Scientist: A tryptophan in one of the target's loops lies against all three helices of our starting minibinder. The target is a DUF551 domain-containing protein from Morganellaceae, possibly just one domain of it.

Its sequence is: MKGLNFKNQTDRGEHLMQGTNWVKCSDQYPDNCEFILFCAGGKTRAGWMLTLGGEFYDIKSGKWFDETEVSHWCDLPLPPMPEGE

The starting binder is: SREAAEEFFRRVDDRRLREIRERSQREIRRIEAQIEEASGGERELLEEIAEALREFRRRLTEYLDRRLD

Folding the sequences together gives this model.
Amino acid sequence: MKGLNFKNQTDRGEHLMQGTNWVKCSDQYPDNCEFILFCAGGKTRAGWMLTLGGEFYDIKSGKWFDETEVSHWCDLPLPPMPEGE
Amino acid sequence: SREAAEEFFRRVDDRRLREIRERSQREIRRIEAQIEEASGGERELLEEIAEALREFRRRLTEYLDRRLD
């Protein structure tokens, strides 16, 4: 059974990404050698994306994920869009 | 781990590794700036990412030093 649950609790990773628009891998891949956040294995991870077939490397765990294991990605957070600015 | 980082380095050519080293330095600076504004769980997560990226960059620098000649 594939774990396709990429929705983590919103209290850590997704809260950090407030104001960030997650991108589906089916819509667009990250650029070559980009440092990104991505959802794989039920967790939000940080790491590098390689152009060699959409391989994602989680720098903390040292694990590799291919595009079938990664549902979404985004750049590192920019400052949130100002709703009260 | 050390083994996982070396596998990354072996999969990526040296030109791209130099690009990754430059990017990692910029990303660390971006994350450190965001840490100053963050608190609670967000700050803790950002600190974990920055620490991991600093270590990754250090290993990458050592790897490139041994290969550049």

Colleague: That tryptophan is target W48, and binder F8, I20, L53 and F56 are among the residues gathered around it. Every structure and binding outcome here is a prediction from modeling, not a measurement. Each mutant is built on the best design so far, the working design, and compared with it.

Scientist: Is R to F at binder position 23 a neutral change as far as binding goes?

Colleague: Yes, it is predicted to be neutral. In helix 2, the arginine forms a salt bridge with target E34 and leans on target W48. The phenylalanine keeps W48 and adds target F35, so nonpolar contact may offset the lost bridge. Ties are not carried forward.

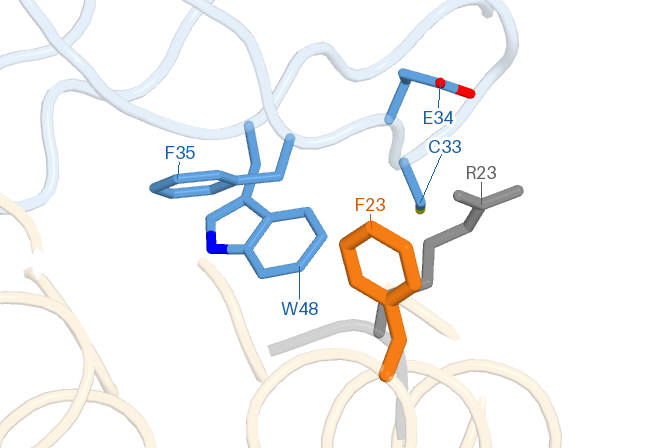
R to F at position 23, old side chain gray and new orange, with target C33, E34, F35 and W48 in blue. Dashes in these pictures mark polar contacts in a single prediction; the description keeps to bonds found in a majority of the models.

Scientist: Pick the word for binding with E to R at position 7: stronger or weaker?

Colleague: Neither; it is modeled as about equal. Both side chains only graze target W64 from helix 1, which may be why reversing the charge matters little.

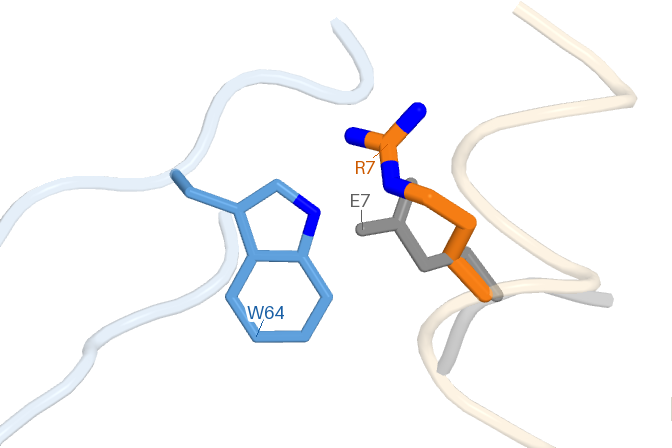
E to R at position 7, with target W64.

Scientist: Is the mutant with R to I at position 11 and E to F at position 27 a weaker or stronger partner?

Colleague: Apparently neither, by prediction. Position 11 loses its salt bridge to target E55 and most of its contact with target W64. Position 27 stays against target F35 and also reaches target L76. A loss and a gain could cancel, or both could be small.

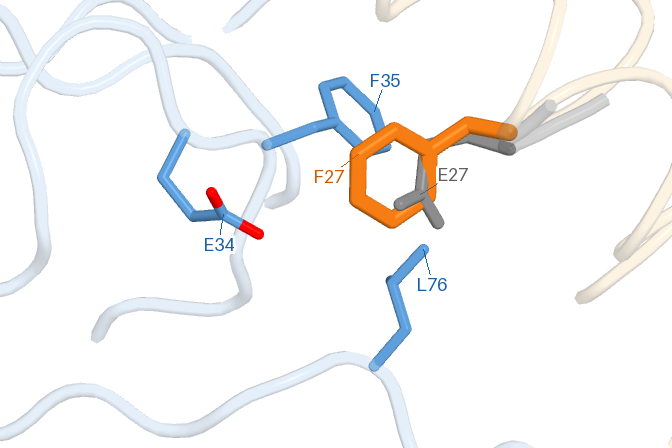
E to F at position 27, with target E34, F35 and L76.

Scientist: Good or bad for binding: R to K at position 16?

Colleague: Neither good nor bad, the model says. Both are long, positive side chains, and both rest against target C33 from helix 2.

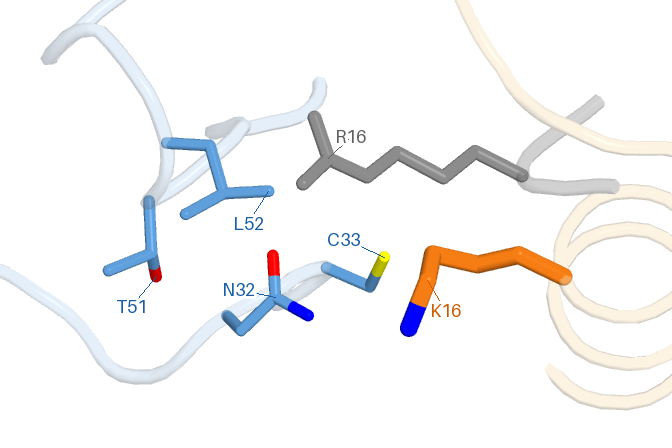
R to K at position 16, with target N32, C33, T51 and L52.

Scientist: Is R to K at position 11 a neutral substitution?

Colleague: Yes, neutral as computed. Lysine preserves the salt bridge from helix 1 to target E55, while lying against target L50 instead of W64. That looks like an even exchange.

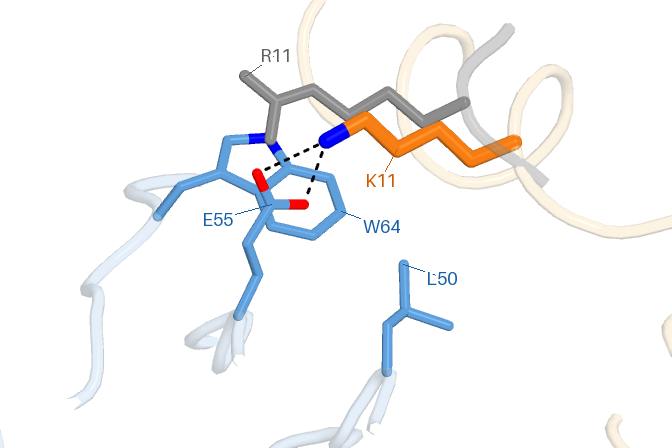
R to K at position 11, with target L50, E55 and W64.

Scientist: Stronger or weaker with R to H at position 11?

Colleague: Neither; predicted binding is about equal. The shorter histidine only brushes target E55, while binder R23 gains a hydrogen bond to the backbone of target C33. The bridge to E55 seems dispensable here. The starting binder remains the working design.

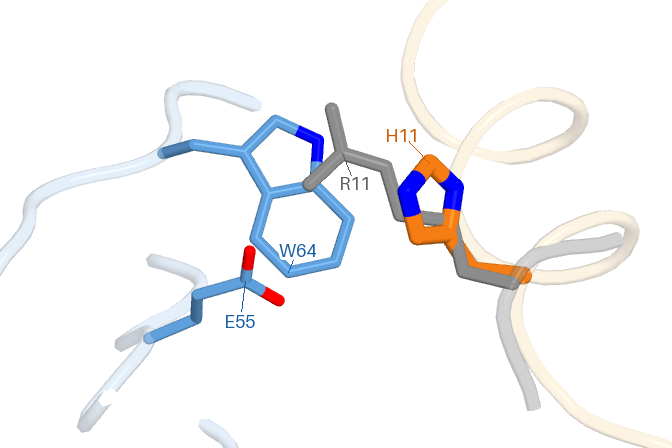
R to H at position 11, with target E55 and W64.

Scientist: Do Q to L at position 34 and A to L at position 52 together make a weaker or stronger partner?

Colleague: Stronger, it appears from the prediction, and both enter the working design. In helix 2, the glutamine only skims target P77 and L78, whereas leucine settles against P77. In helix 3, the alanine meets target I59, and the longer leucine also reaches target K60, as does binder E48 more closely. Added nonpolar contact is a plausible cause, but this mutant alone cannot divide the credit.

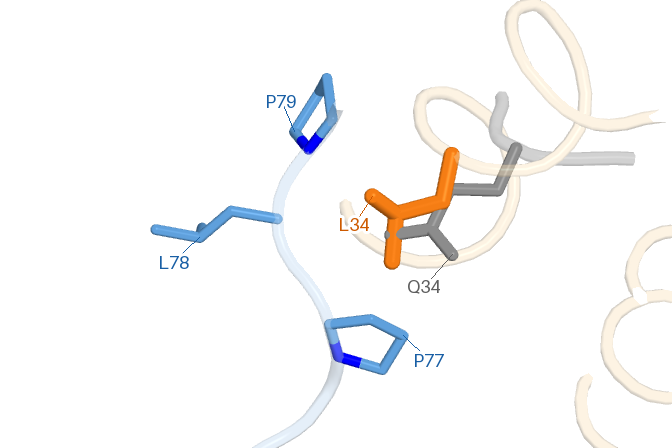
Q to L at position 34, with target P77, L78 and P79.

Scientist: Is going back, L to Q at position 34, neutral?

Colleague: Yes, neutral in the model. Leucine contacts target P77, and glutamine now lies along both P77 and L78. Since the reversal costs nothing evident, the earlier gain probably comes mainly from binder L52. The working design keeps both leucines.

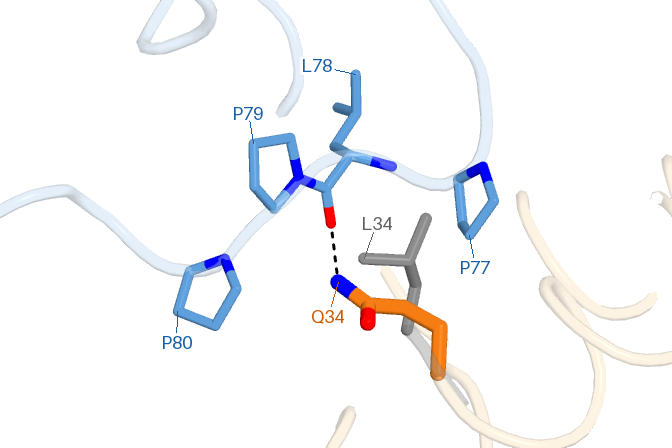
L to Q at position 34, with target P77, L78, P79 and P80.

Scientist: Does I to W at position 49 leave binding unchanged?

Colleague: Yes, it is predicted to be about the same. From helix 3, isoleucine touches target F35 and A46. Tryptophan keeps A46 but trades F35 for target M17 and L37. The larger ring seems to relocate contact without a net benefit, so isoleucine stays.

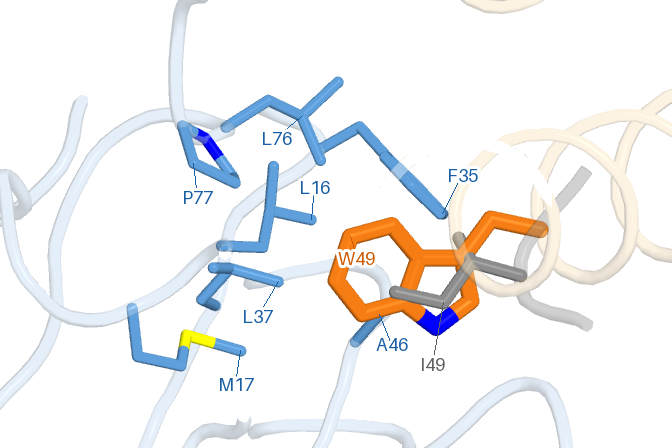
I to W at position 49, with target residues including M17, F35, L37 and A46.

Scientist: Which word fits R to L at position 11: stronger or weaker?

Colleague: Weaker, and by a large predicted margin. Arginine pairs with target E55 and lies on target W64, but the leucine mutant cannot be placed reliably, so its contacts are unknown. The lost salt bridge is an incomplete explanation, because histidine and isoleucine also give it up without an evident penalty, though on the starting design and, for isoleucine, beside another substitution. Arginine stays.

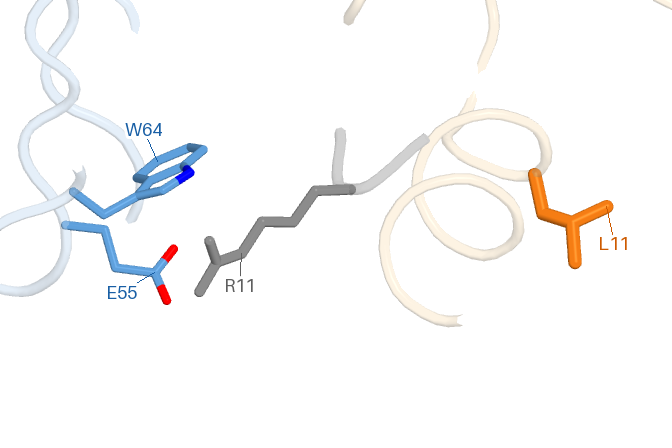
R to L at position 11, laid onto the earlier design's pose, with target E55 and W64.

Scientist: Is the mutant with L to F at position 45 a weaker or stronger partner?

Colleague: Stronger, according to the model, and it becomes the working design. By this stage the leucine in helix 3 has no consistent contact with the target. Phenylalanine reaches target L16 and L37, and binder E42 also meets L16. The larger ring probably spans a gap to this hydrophobic patch.

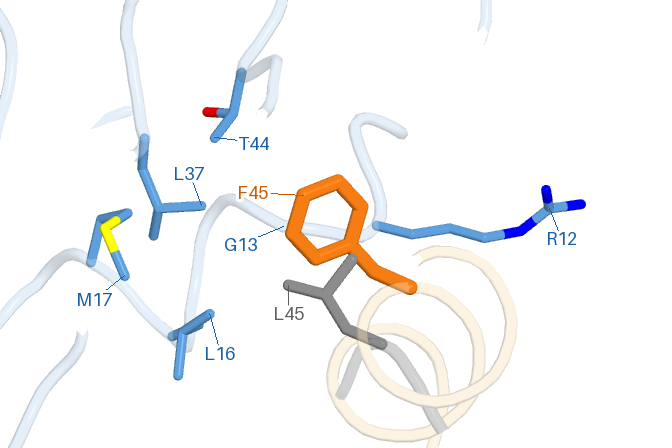
L to F at position 45, with target residues including L16, M17, L37 and T44.

Scientist: Good or bad for binding: I to W at position 20?

Colleague: Bad, with a large predicted loss, so it is dropped. Isoleucine in helix 2 nestles against target C33 and W48, while the tryptophan mutant has no trustworthy bound arrangement. The double ring may be too bulky for that space, but there are no new contacts to confirm it.

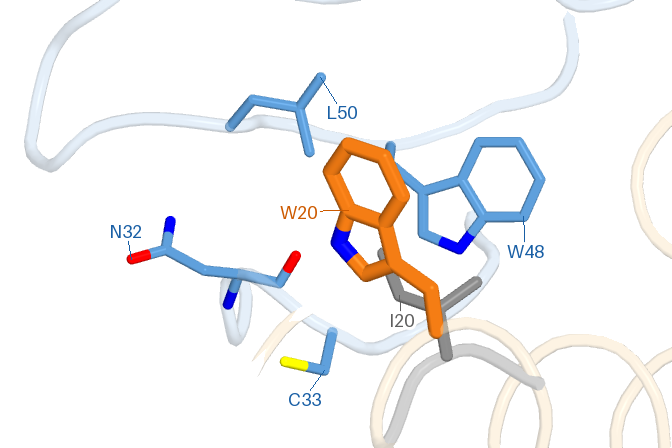
I to W at position 20, laid onto the earlier design's pose, with target N32, C33, W48 and L50.

Scientist: Is R to Q at position 23 neutral for binding?

Colleague: Yes, it is expected to be. In the working design, the arginine bridges to target D31 and touches target C33. Glutamine keeps only C33, while contacts appear elsewhere, including binder L34 with target P79. As with phenylalanine here, the charge seems optional, though arginine is retained.

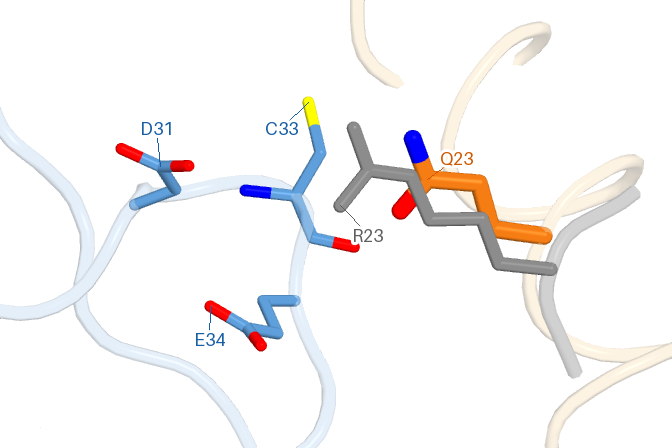
R to Q at position 23, with target D31, C33 and E34.

Scientist: Stronger or weaker with E to Q at position 48 plus L to F at position 53?

Colleague: Much weaker, as predicted, and neither is kept. Binder E48 forms a salt bridge with target K60, and binder L53 fits among target F35, W48 and I59. The model finds no convincing placement for the mutant. Removing the charge could hurt, as could crowding a ring into that cluster, and the two are not tested separately.

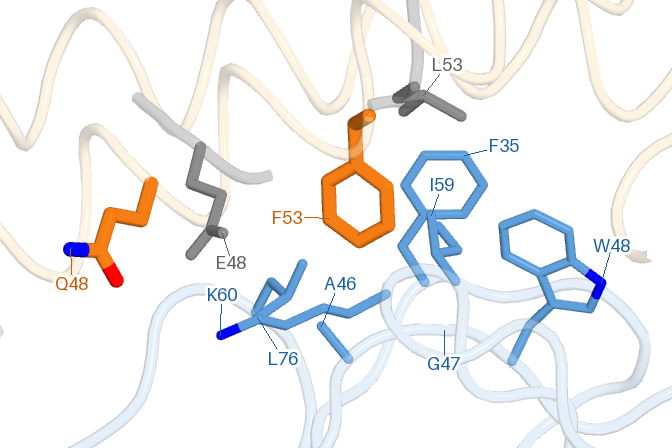
L to F at position 53 and E to Q at position 48, with target residues including F35, W48, I59 and K60.

Scientist: Does E to S at position 27 give a weaker or stronger partner?

Colleague: Stronger, the prediction suggests, and serine joins the working design. Glutamate lies against target F35 and L76 and hydrogen-bonds to the F35 backbone. Serine simply touches F35, so the contacts do not explain the gain. Perhaps it spares the cost of burying a charge beside nonpolar groups. Phenylalanine also removes that charge and shows no gain, but it is far bulkier and comes paired with another substitution.

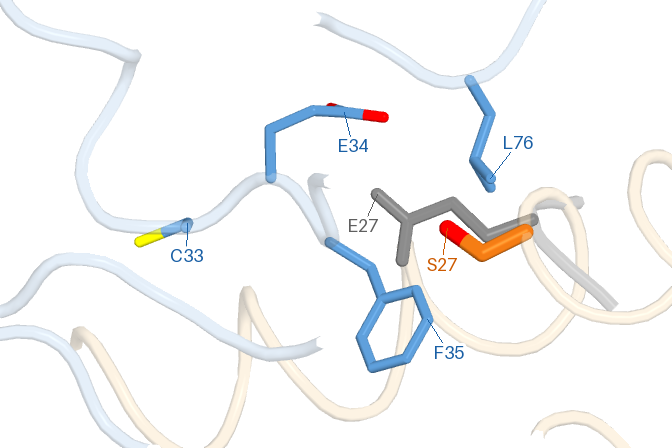
E to S at position 27, with target C33, E34, F35 and L76.

Scientist: Good or bad: A to F at position 4?

Colleague: Good for computed binding, and it is carried forward. In the loop before helix 1, alanine sits against target G62. Phenylalanine reaches target I59 instead, and binder E7 now rests on target W64 and hydrogen-bonds to it. The benefit may come from covering hydrophobic I59, from a better seating of helix 1, or from both.

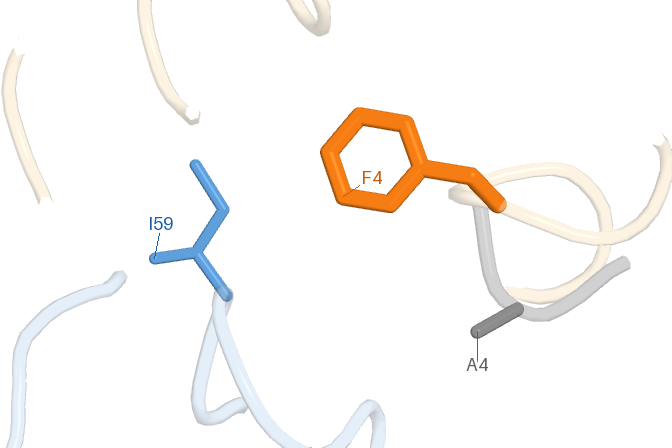
A to F at position 4, the old binder laid onto the new pose, with target I59.

Scientist: Is L to F at position 46 a neutral change?

Colleague: Yes, neutral by prediction, so leucine remains. Both residues contact target M17 from helix 3, and the ring adds target P77. Nearby, binder L34 and I49 gain contacts, while binder E42 loses its contact with M17. The rearrangement apparently evens out.

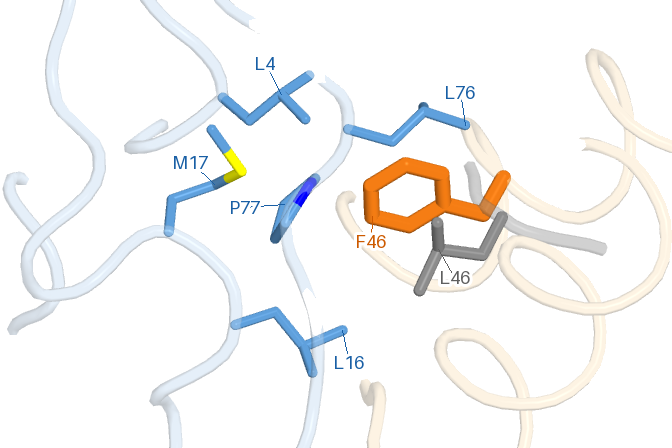
L to F at position 46, with target L4, L16, M17, L76 and P77.

Scientist: Pick the word for D to N at position 69: stronger or weaker?

Colleague: Neither; about equal in the model, and aspartate stays. This is the binder's C-terminal residue, where neither side chain makes lasting contact with the target.

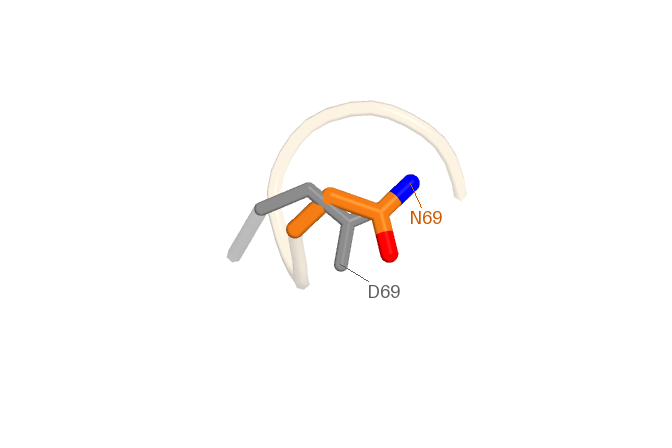
D to N at position 69, with no target residue close enough to be drawn.

Scientist: Is the mutant with F to H at position 8 and E to F at position 19 a weaker or stronger partner?

Colleague: Far weaker, it appears from the model. In helix 1, binder F8 lies among target W48, L50, Y57 and W64. Histidine keeps Y57 and W64, even hydrogen-bonding to the latter, but lets go of W48 and L50, and binder E7 loses its hold on W64. Position 19 touches target C33 either way. A smaller, polar ring in that hydrophobic pocket is the likelier cause, though neither substitution is isolated. Both are dropped.

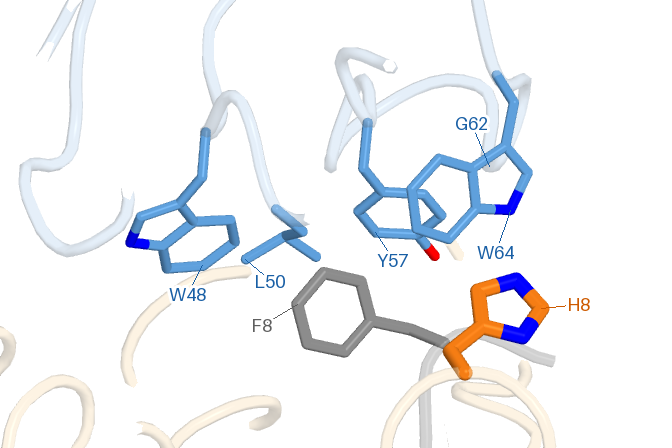
F to H at position 8, with target W48, L50, Y57, G62 and W64.

Scientist: Which design comes out best overall?

Colleague: The one carrying A to F at position 4, E to S at position 27, Q to L at position 34, L to F at position 45 and A to L at position 52. It is predicted to bind far better than the start, and its interface is modeled with confidence.

Its sequence is: SREFAEEFFRRVDDRRLREIRERSQRSIRRIEALIEEASGGEREFLEEIAELLREFRRRLTEYLDRRLD

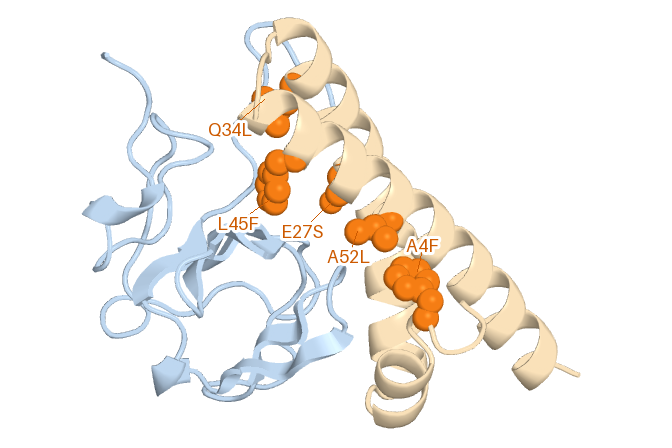
The whole final complex, target pale blue and binder pale orange, with the side chains that differ from the start as orange spheres.

Scientist: So what does this target want from a binder?

Colleague: The predictions favor keeping a hydrophobic core around target W48, with aromatic rings at binder positions 8 and 56 and branched aliphatic side chains at 20 and 53. Around that core, they favor larger nonpolar residues where the original falls short: phenylalanine at 4 for target I59, phenylalanine at 45 for target L16 and L37, and probably leucine at 52 for target I59 and K60. At binder position 27, facing target F35, they prefer a small, uncharged serine to glutamate. Binder positions 23 and 34 are more forgiving, and extra bulk at 46 or 49 brings no predicted gain.

Scientist: And what should a design avoid?

Colleague: The predictions disfavor tryptophan at binder position 20, and leucine at 11, where arginine or lysine can pair with target E55. They also disfavor histidine at 8 combined with phenylalanine at 19, and glutamine at 48 combined with phenylalanine at 53. With those pairs unresolved, the cautious reading is to preserve binder F8, L53 and the salt bridge from binder E48 to target K60, and to add nonpolar contact around the core.